# Minibinder design against a Pinctada imbricata esterase-domain protein

The target is an SGNH hydrolase-type esterase domain-containing protein from Pinctada imbricata.

Target sequence: MKTKTESECLTDLQKLVTETKELKKGAKIVISLPPNRGDSPCLNHKTNIINATVKSIFAEDRGVFVCDNSNLSYRGEPDARYICNDGVHPTPAGKRVLFGNIRQAIARVLIR

Starting binder: SKRIYLIHHNWRGLPGNDGDYAVVRDANGRFRLRAVDKDGDVVEVELPPADDVVIILASPAASKRSLDALRN

The two are predicted to dock like this:
């Protein structure tokens, strides 16, 4: 399977959002972005680029809230409290933060 | 009716920040976002009451199946 470029990943997400709006007209959308990862500096850099771009793309869309999950990170790297030693999977504490971020994002998108 | 939907999106090349997460409805009709860890312990958070909200999460494996759920 080919590795996708940042542009292809972003196009895939934009298509998903469009399809979601078509299937559930009037629905509010929360996009929970992948947190930083510690298993590959290359993938972590790609994550940072994609996340910043997604925030920019949807900044003016009142029906979409982008949840960046940066509170699972410290200085652009996974926080060991919240991401397991594999650099990828959340710990139980990390899941609580991730879910709390989503709860807050839902509350925010509903009042926009 | 009011619903909260969960889509696991495959961010291709950005795997591993997801798990077997679900939105469930408790006995009082409240939505909860839930995961069960390897030891059987539950992590969950109550979600606000909502009129049709779609949550898109990163997932290496499950995007197509999640979209099919929206079609029903």
């Amino acid at each position: 399977m080919k590795t996708k470029t940042e542009s292809e990943c972003l196009t895939d997400l934009q298509k998903l959002v469009t399809e979601t709006k078509e299937l559930k007209k009037g629905a509010k959308i929360v996009i929970s972005l992948p947190p930083n990862r510690g298993d590959s500096p290359c993938l972590n850099h790609k994550t940072n680029i994609i996340n910043a771009t997604v925030k920019s793309i949807f900044a003016e869309d009142r029906g979409v809230f982008v949840c960046d999950n940066s509170n699972l990170s410290y200085r652009g790297e996974p926080d060991a409290r919240y991401i397991c030693n594999d650099g990828v999977h959340p710990t139980p504490a990390g899941k609580r933060v991730l879910f709390g971020n989503i709860r807050q994002a839902i509350a925010r998108v509903l009042i926009r | 009716s009011k619903r909260i939907y969960l889509i696991h999106h495959n961010w291709r090349g950005l795997p591993g920040n997801d798990g077997d997460y679900a939105v469930v409805r408790d006995a009082n009709g409240r939505f909860r976002l839930r995961a069960v860890d390897k030891d059987g312990d539950v992590v969950e958070v109550e979600l606000p009451p909502a009129d049709d909200v779609v949550i898109i999460l990163a997932s290496p494996a499950a995007s197509k199946r999640s979209l099919d759920a929206l079609r029903n």

All structures and binding changes described here are computational predictions, not laboratory measurements.

## 1. H9→M and A35→W

In the starting binder, strand 1 residue H9 rests against target D12, L13 and L16, and strand 3 residue A35 against target F99. The candidate carrying H9→M and A35→W is predicted to bind worse, so the starting design remains the incumbent. M9 keeps the same partners and W35 adds target K95, while binder V53 loses target I106. The bulky tryptophan may disturb how the sheet sits.

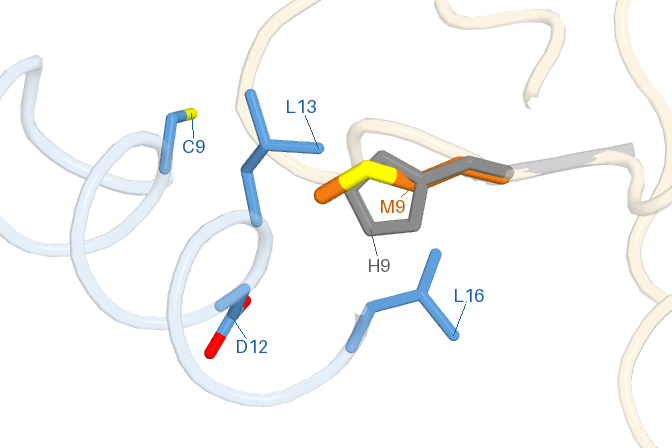
H9→M near target D12, L13 and L16, with the old side chain in gray, the new one in orange and target residues in blue. Only one of the repeated predictions is pictured each time, with dashes for its possible hydrogen bonds; the text counts only contacts that most of the models share.

## 2. R12→Y, L14→Y and D37→K

Binder loop residues R12 and L14 contact target K4 and T47, respectively, while D37 in strand 3 grazes target K95. Predicted binding is essentially unchanged, and the incumbent stays. Y12 reaches target P34, K46 and I50, and Y14 meets target R37 and L43. Repulsion between the new K37 and target K95 may offset this packing.

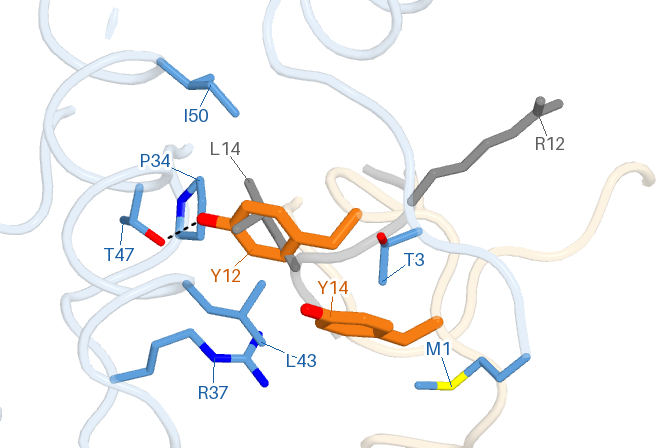
R12→Y and L14→Y among target P34, R37, L43, T47 and I50.

## 3. W11→L and L14→E

Binder W11 spreads across target L13, P34, I50 and V54, and L14 lies against target T47. This candidate is predicted to bind better and becomes the incumbent. L11 retains only target L13 and P34, but E14 forms a salt bridge with target R37, and the backbone of binder N10 hydrogen-bonds to target K4. Charge pairing and a better-seated loop plausibly outweigh the lost aromatic surface.

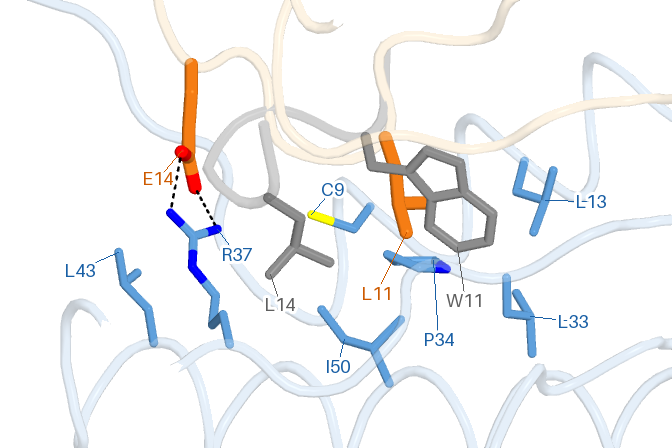
W11→L and L14→E near target L13, P34, R37 and I50.

## 4. G13→W, L33→S and V54→H

Binder loop residue G13 skims target K2 and K4, and L33 in strand 3 contacts target F99 and I102. Binder V54, in strand 5, touches target T20 and pairs its backbone with target K28 and V30. Predicted binding is far weaker, and the candidate is dropped. No reliable complex emerges. Polar replacements at two hydrophobic sites could be responsible, as could the loss of a flexible glycine.

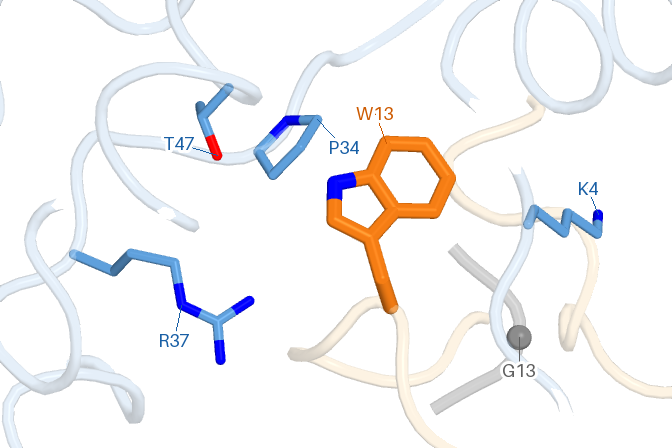
G13→W overlaid on the incumbent's pose, near target K4, P34, R37 and T47.

## 5. E14→Q, V53→F and I56→N

Binder E14 supplies the salt bridge to target R37. In strand 5, V53 contacts target I106 and L110, while I56 contacts target L16 and I29 and makes backbone hydrogen bonds with target V30 and S32. The candidate is expected to be a weaker binder and is set aside. The pose shifts, neutral Q14 loses the salt bridge, F53 keeps only target I106, and N56 hardly reaches target L16. Both charge pairing and strand pairing appear to suffer.

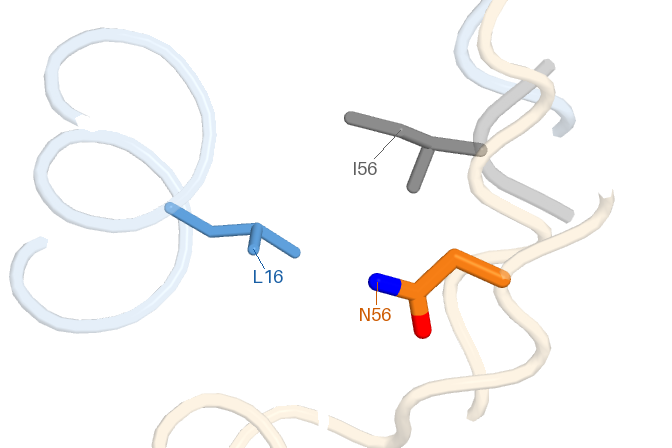
I56→N beside target L16, with the previous binder overlaid on the new pose.

## 6. R34→Y and E46→P

Binder R34 in strand 3 and E46 in strand 4 only brush target F99 and R103, respectively. The candidate is predicted to bind much worse, leaving the incumbent in place. It has no dependable pose, which such marginal contacts do not explain. Proline lacks a backbone amide hydrogen and may disrupt the binder's own sheet.

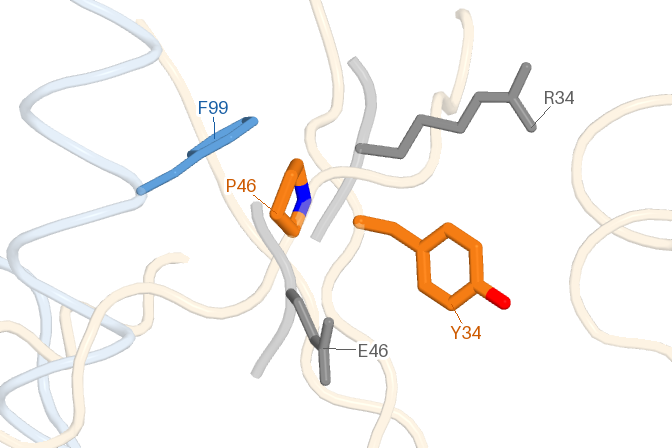
E46→P and R34→Y overlaid on the incumbent's pose, with target F99.

## 7. R12→M and L67→K

Binder R12 now sits near the similarly charged target R37, and L67, in the binder's helix, contacts target L16, E19 and L23. Predicted binding is stronger, and both mutations enter the incumbent. M12 settles against target K46, T47 and I50, probably replacing repulsion with useful packing. K67 keeps target L16 and trades the L23 contact for a salt bridge with target E19.

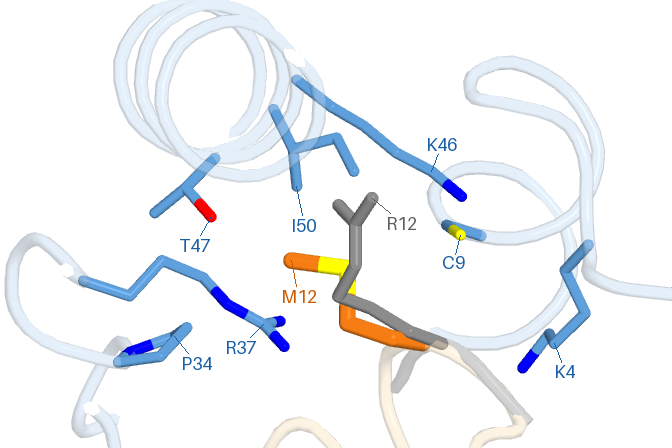
R12→M among target R37, K46, T47 and I50.

## 8. G19→A, E46→K and K67→L

Binder loop residue G19 has no consistent target contact, E46 lies at the fringe of target R103, and K67 touches target L16 and pairs with E19. This candidate is expected to be a stronger binder and takes over as incumbent. The restored L67 again covers target L16, E19 and L23, suggesting that the salt bridge is dispensable. A19 and K46 scarcely touch the target, so any benefit from them may be indirect, such as a stiffer loop from alanine.

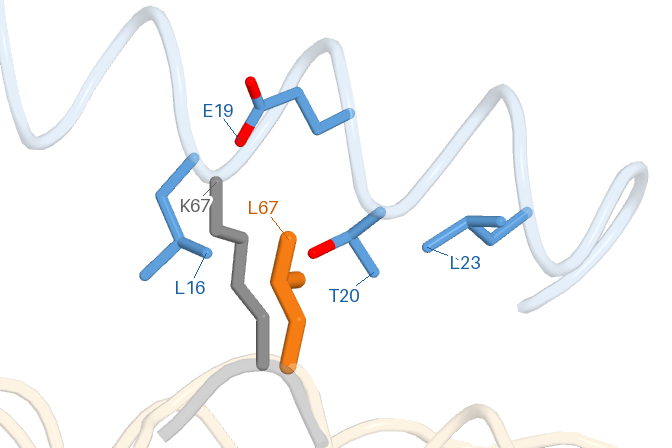
K67→L beside target L16, E19, T20 and L23.

## 9. V45→E, V54→F and I55→W

Binder V45 in strand 4 contacts target F99 and R103. In strand 5, V54 touches target T20 and pairs with target K28 and V30, while I55 contacts target I102 and I106. The candidate is predicted to bind far worse and is discarded. No credible pose is found. A charge beside target F99 and two large rings on the pairing strand are all plausible obstacles.

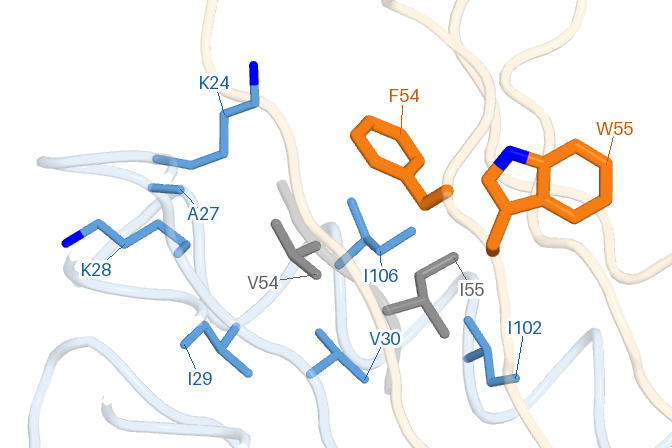
V54→F and I55→W overlaid on the incumbent's pose, near target K28, V30, I102 and I106.

## 10. I7→V, L11→V and K46→E

Binder I7 in strand 1 touches target L16, and K46 grazes target R103. Binder L11 contacts target C9, L13 and P34, with a backbone hydrogen bond to target K4. Predicted binding is much weaker, so the incumbent stands. V7 and E46 keep the same partners, but V11 retains only target P34, and binder E14 loses its salt bridge. Valine may be too short to anchor this loop.

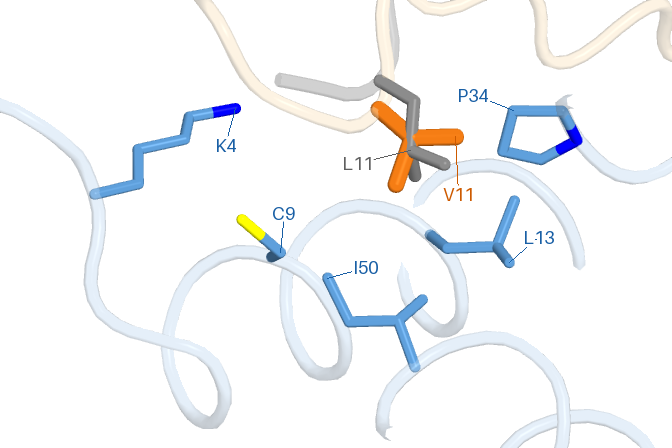
L11→V near target K4, C9, L13 and P34.

## 11. L11→F and M12→Y

Binder L11 lies against target C9, L13 and P34, and M12 against target T47 and I50. The candidate is predicted to bind about as well as the incumbent, which is retained. F11 additionally reaches target L33 and I50, while Y12 contacts target P34 and R37 and hydrogen-bonds to target T47 and K4. The loop seems to accommodate these rings, but the extra contacts bring no predicted gain.

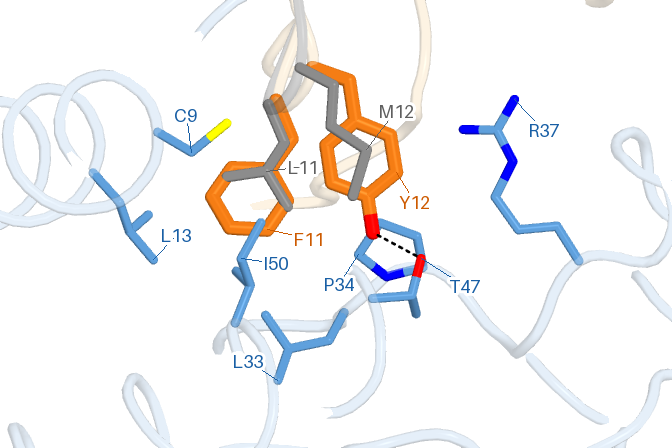
L11→F and M12→Y among target L13, L33, P34, R37, T47 and I50.

## 12. D52→A and L67→M

Binder D52, just before strand 5, touches target A27 and pairs its backbone with target K28. Binder L67 covers target L16, E19 and L23. The candidate is expected to be a weaker binder and is not kept. M67 preserves those partners, whereas A52 keeps the backbone bond but loses target A27. Binder N10, M12 and D18 also lose contacts, so the cause may not be local.

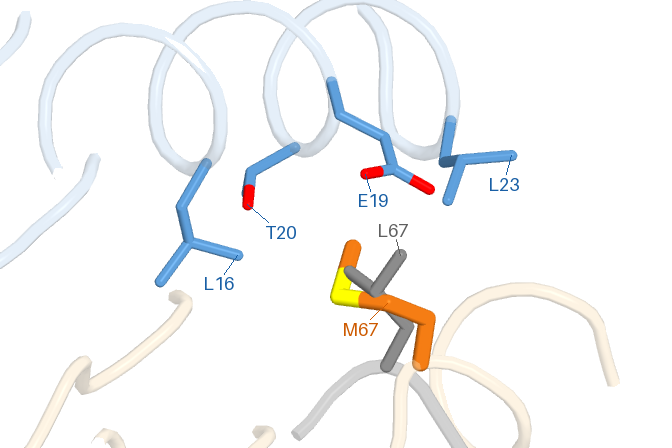
L67→M beside target L16, E19, T20 and L23.

## 13. K46→E and D52→M

Binder K46 has only a glancing contact with target R103, while D52 meets target A27 and K28. Predicted binding is weaker, and the incumbent is unchanged. M52 adds target K24 and E46 remains peripheral, yet the distant loop loses its bonds to target K4 and R37. Local contacts offer little explanation, though aspartate may suit the lysine-rich target surface near binder position 52.

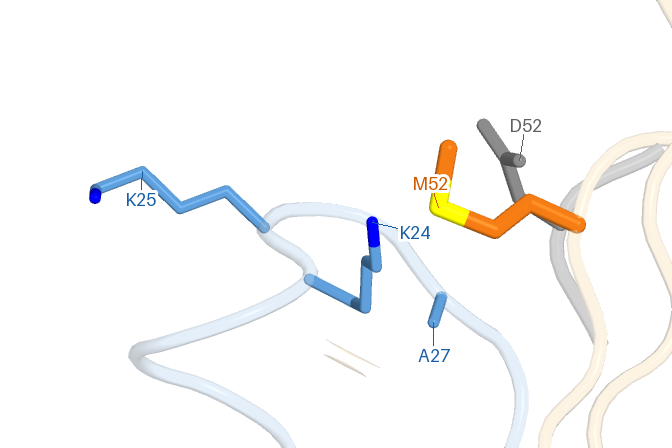
D52→M near target K24, K25 and A27.

## 14. L11→V, M12→Q and D18→N

Binder L11 contacts target C9, L13 and P34, M12 contacts target T47 and I50, and loop residue D18 rests on target H89. The candidate is predicted to bind far worse and is set aside. Q12 makes hydrogen bonds, including to target R37 and T47, but N18 loses H89 and V11 again keeps only P34. The salt bridge from binder E14 moves from target R37 to target K46. The new polar contacts apparently cannot compensate for the lost packing.

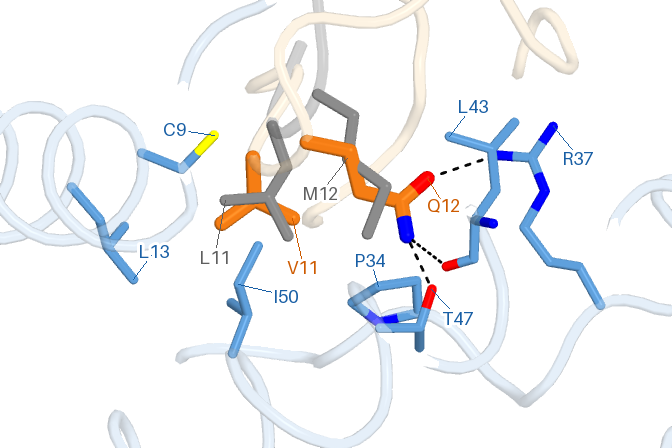
M12→Q and L11→V among target L13, P34, R37, T47 and I50.

## 15. H9→V and L11→F

Binder H9 rests on target L16, and L11 on target C9, L13 and P34. This candidate is expected to be a much weaker binder, so the incumbent remains. F11 adds target I50, but V9 almost loses target L16. Because F11 is tolerated in candidate 11, suspicion falls on V9, although the accompanying Y12 may have helped there.

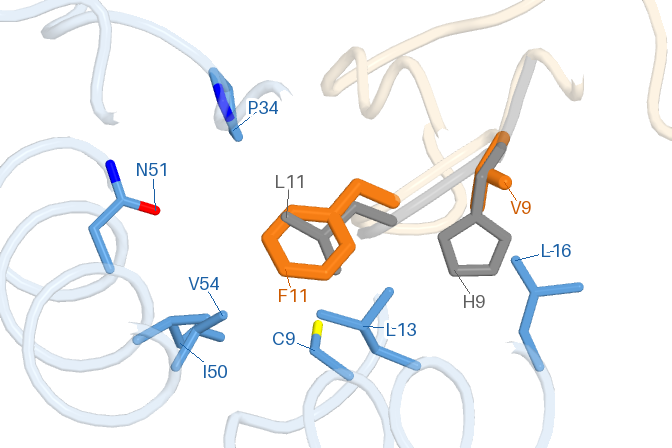
L11→F and H9→V near target C9, L13, L16, P34 and I50.

## 16. H9→M, V45→W and P48→M

Binder H9 contacts target L16, V45 contacts target F99 and R103, and loop residue P48 contacts target I106. Predicted binding is far weaker, and none of these mutations is kept. The complex cannot be placed with confidence. Since M9 still allows a pose in candidate 1, crowding by W45 or loss of the rigid proline may contribute.

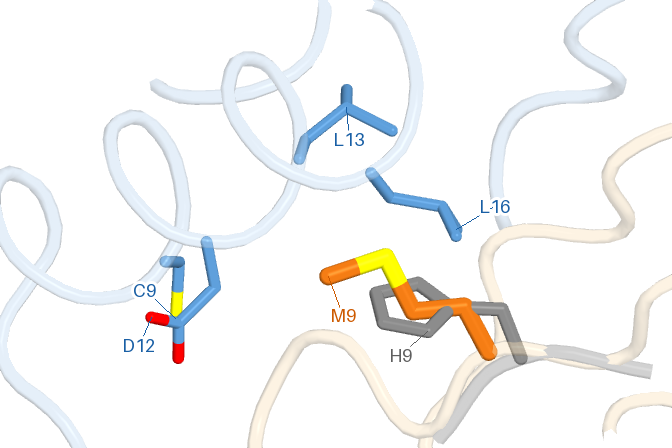
H9→M near target C9, D12, L13 and L16.

## What the predictions favor

The best design is candidate 8, with the sequence: SKRIYLIHHNLMGEPGNDADYAVVRDANGRFRLRAVDKDGDVVEVKLPPADDVVIILASPAASKRSLDALRN

It differs from the start by W11→L, R12→M, L14→E, G19→A and E46→K. Its interface is modelled with confidence, and it is predicted to bind far better than the starting design.

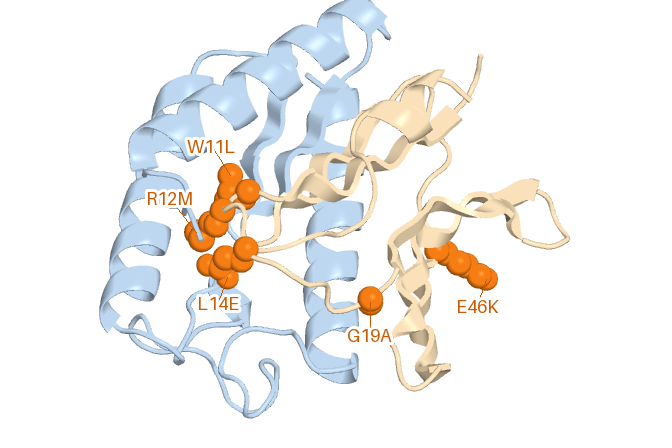
The final complex, with the target in pale blue, the binder in pale orange and side chains that differ from the start as orange spheres.

Every candidate combines mutations, so preferences at individual positions are inferences. The predictions favor a binder whose strand 5 pairs with the target backbone at K28, V30 and S32, using the branched hydrophobic residues V53, V54, I55 and I56. Binder L33, V43, V45, L47 and P48 cover the target helix bearing F99, I102, R103 and I106 with modest nonpolar side chains. Binder I7, H9, L67 and L70 cover the helix bearing target L16, T20 and L23.

In the binder's loop, the favored pattern is leucine at 11 against target C9, L13 and P34, uncharged methionine at 12 against target T47 and I50, and glutamate at 14 opposite target R37. Aromatic residues at 11 and 12 are tolerated together, without predicted benefit. Binder H9, K46 and D52 are best retained, since every candidate that replaces one is predicted to bind worse.

The predictions argue against valine at binder position 11, positive charge near target R37, proline within strand 4, and polar or oversized replacements on the sheet's hydrophobic contact surface. Additional contacts alone do not ensure stronger predicted binding.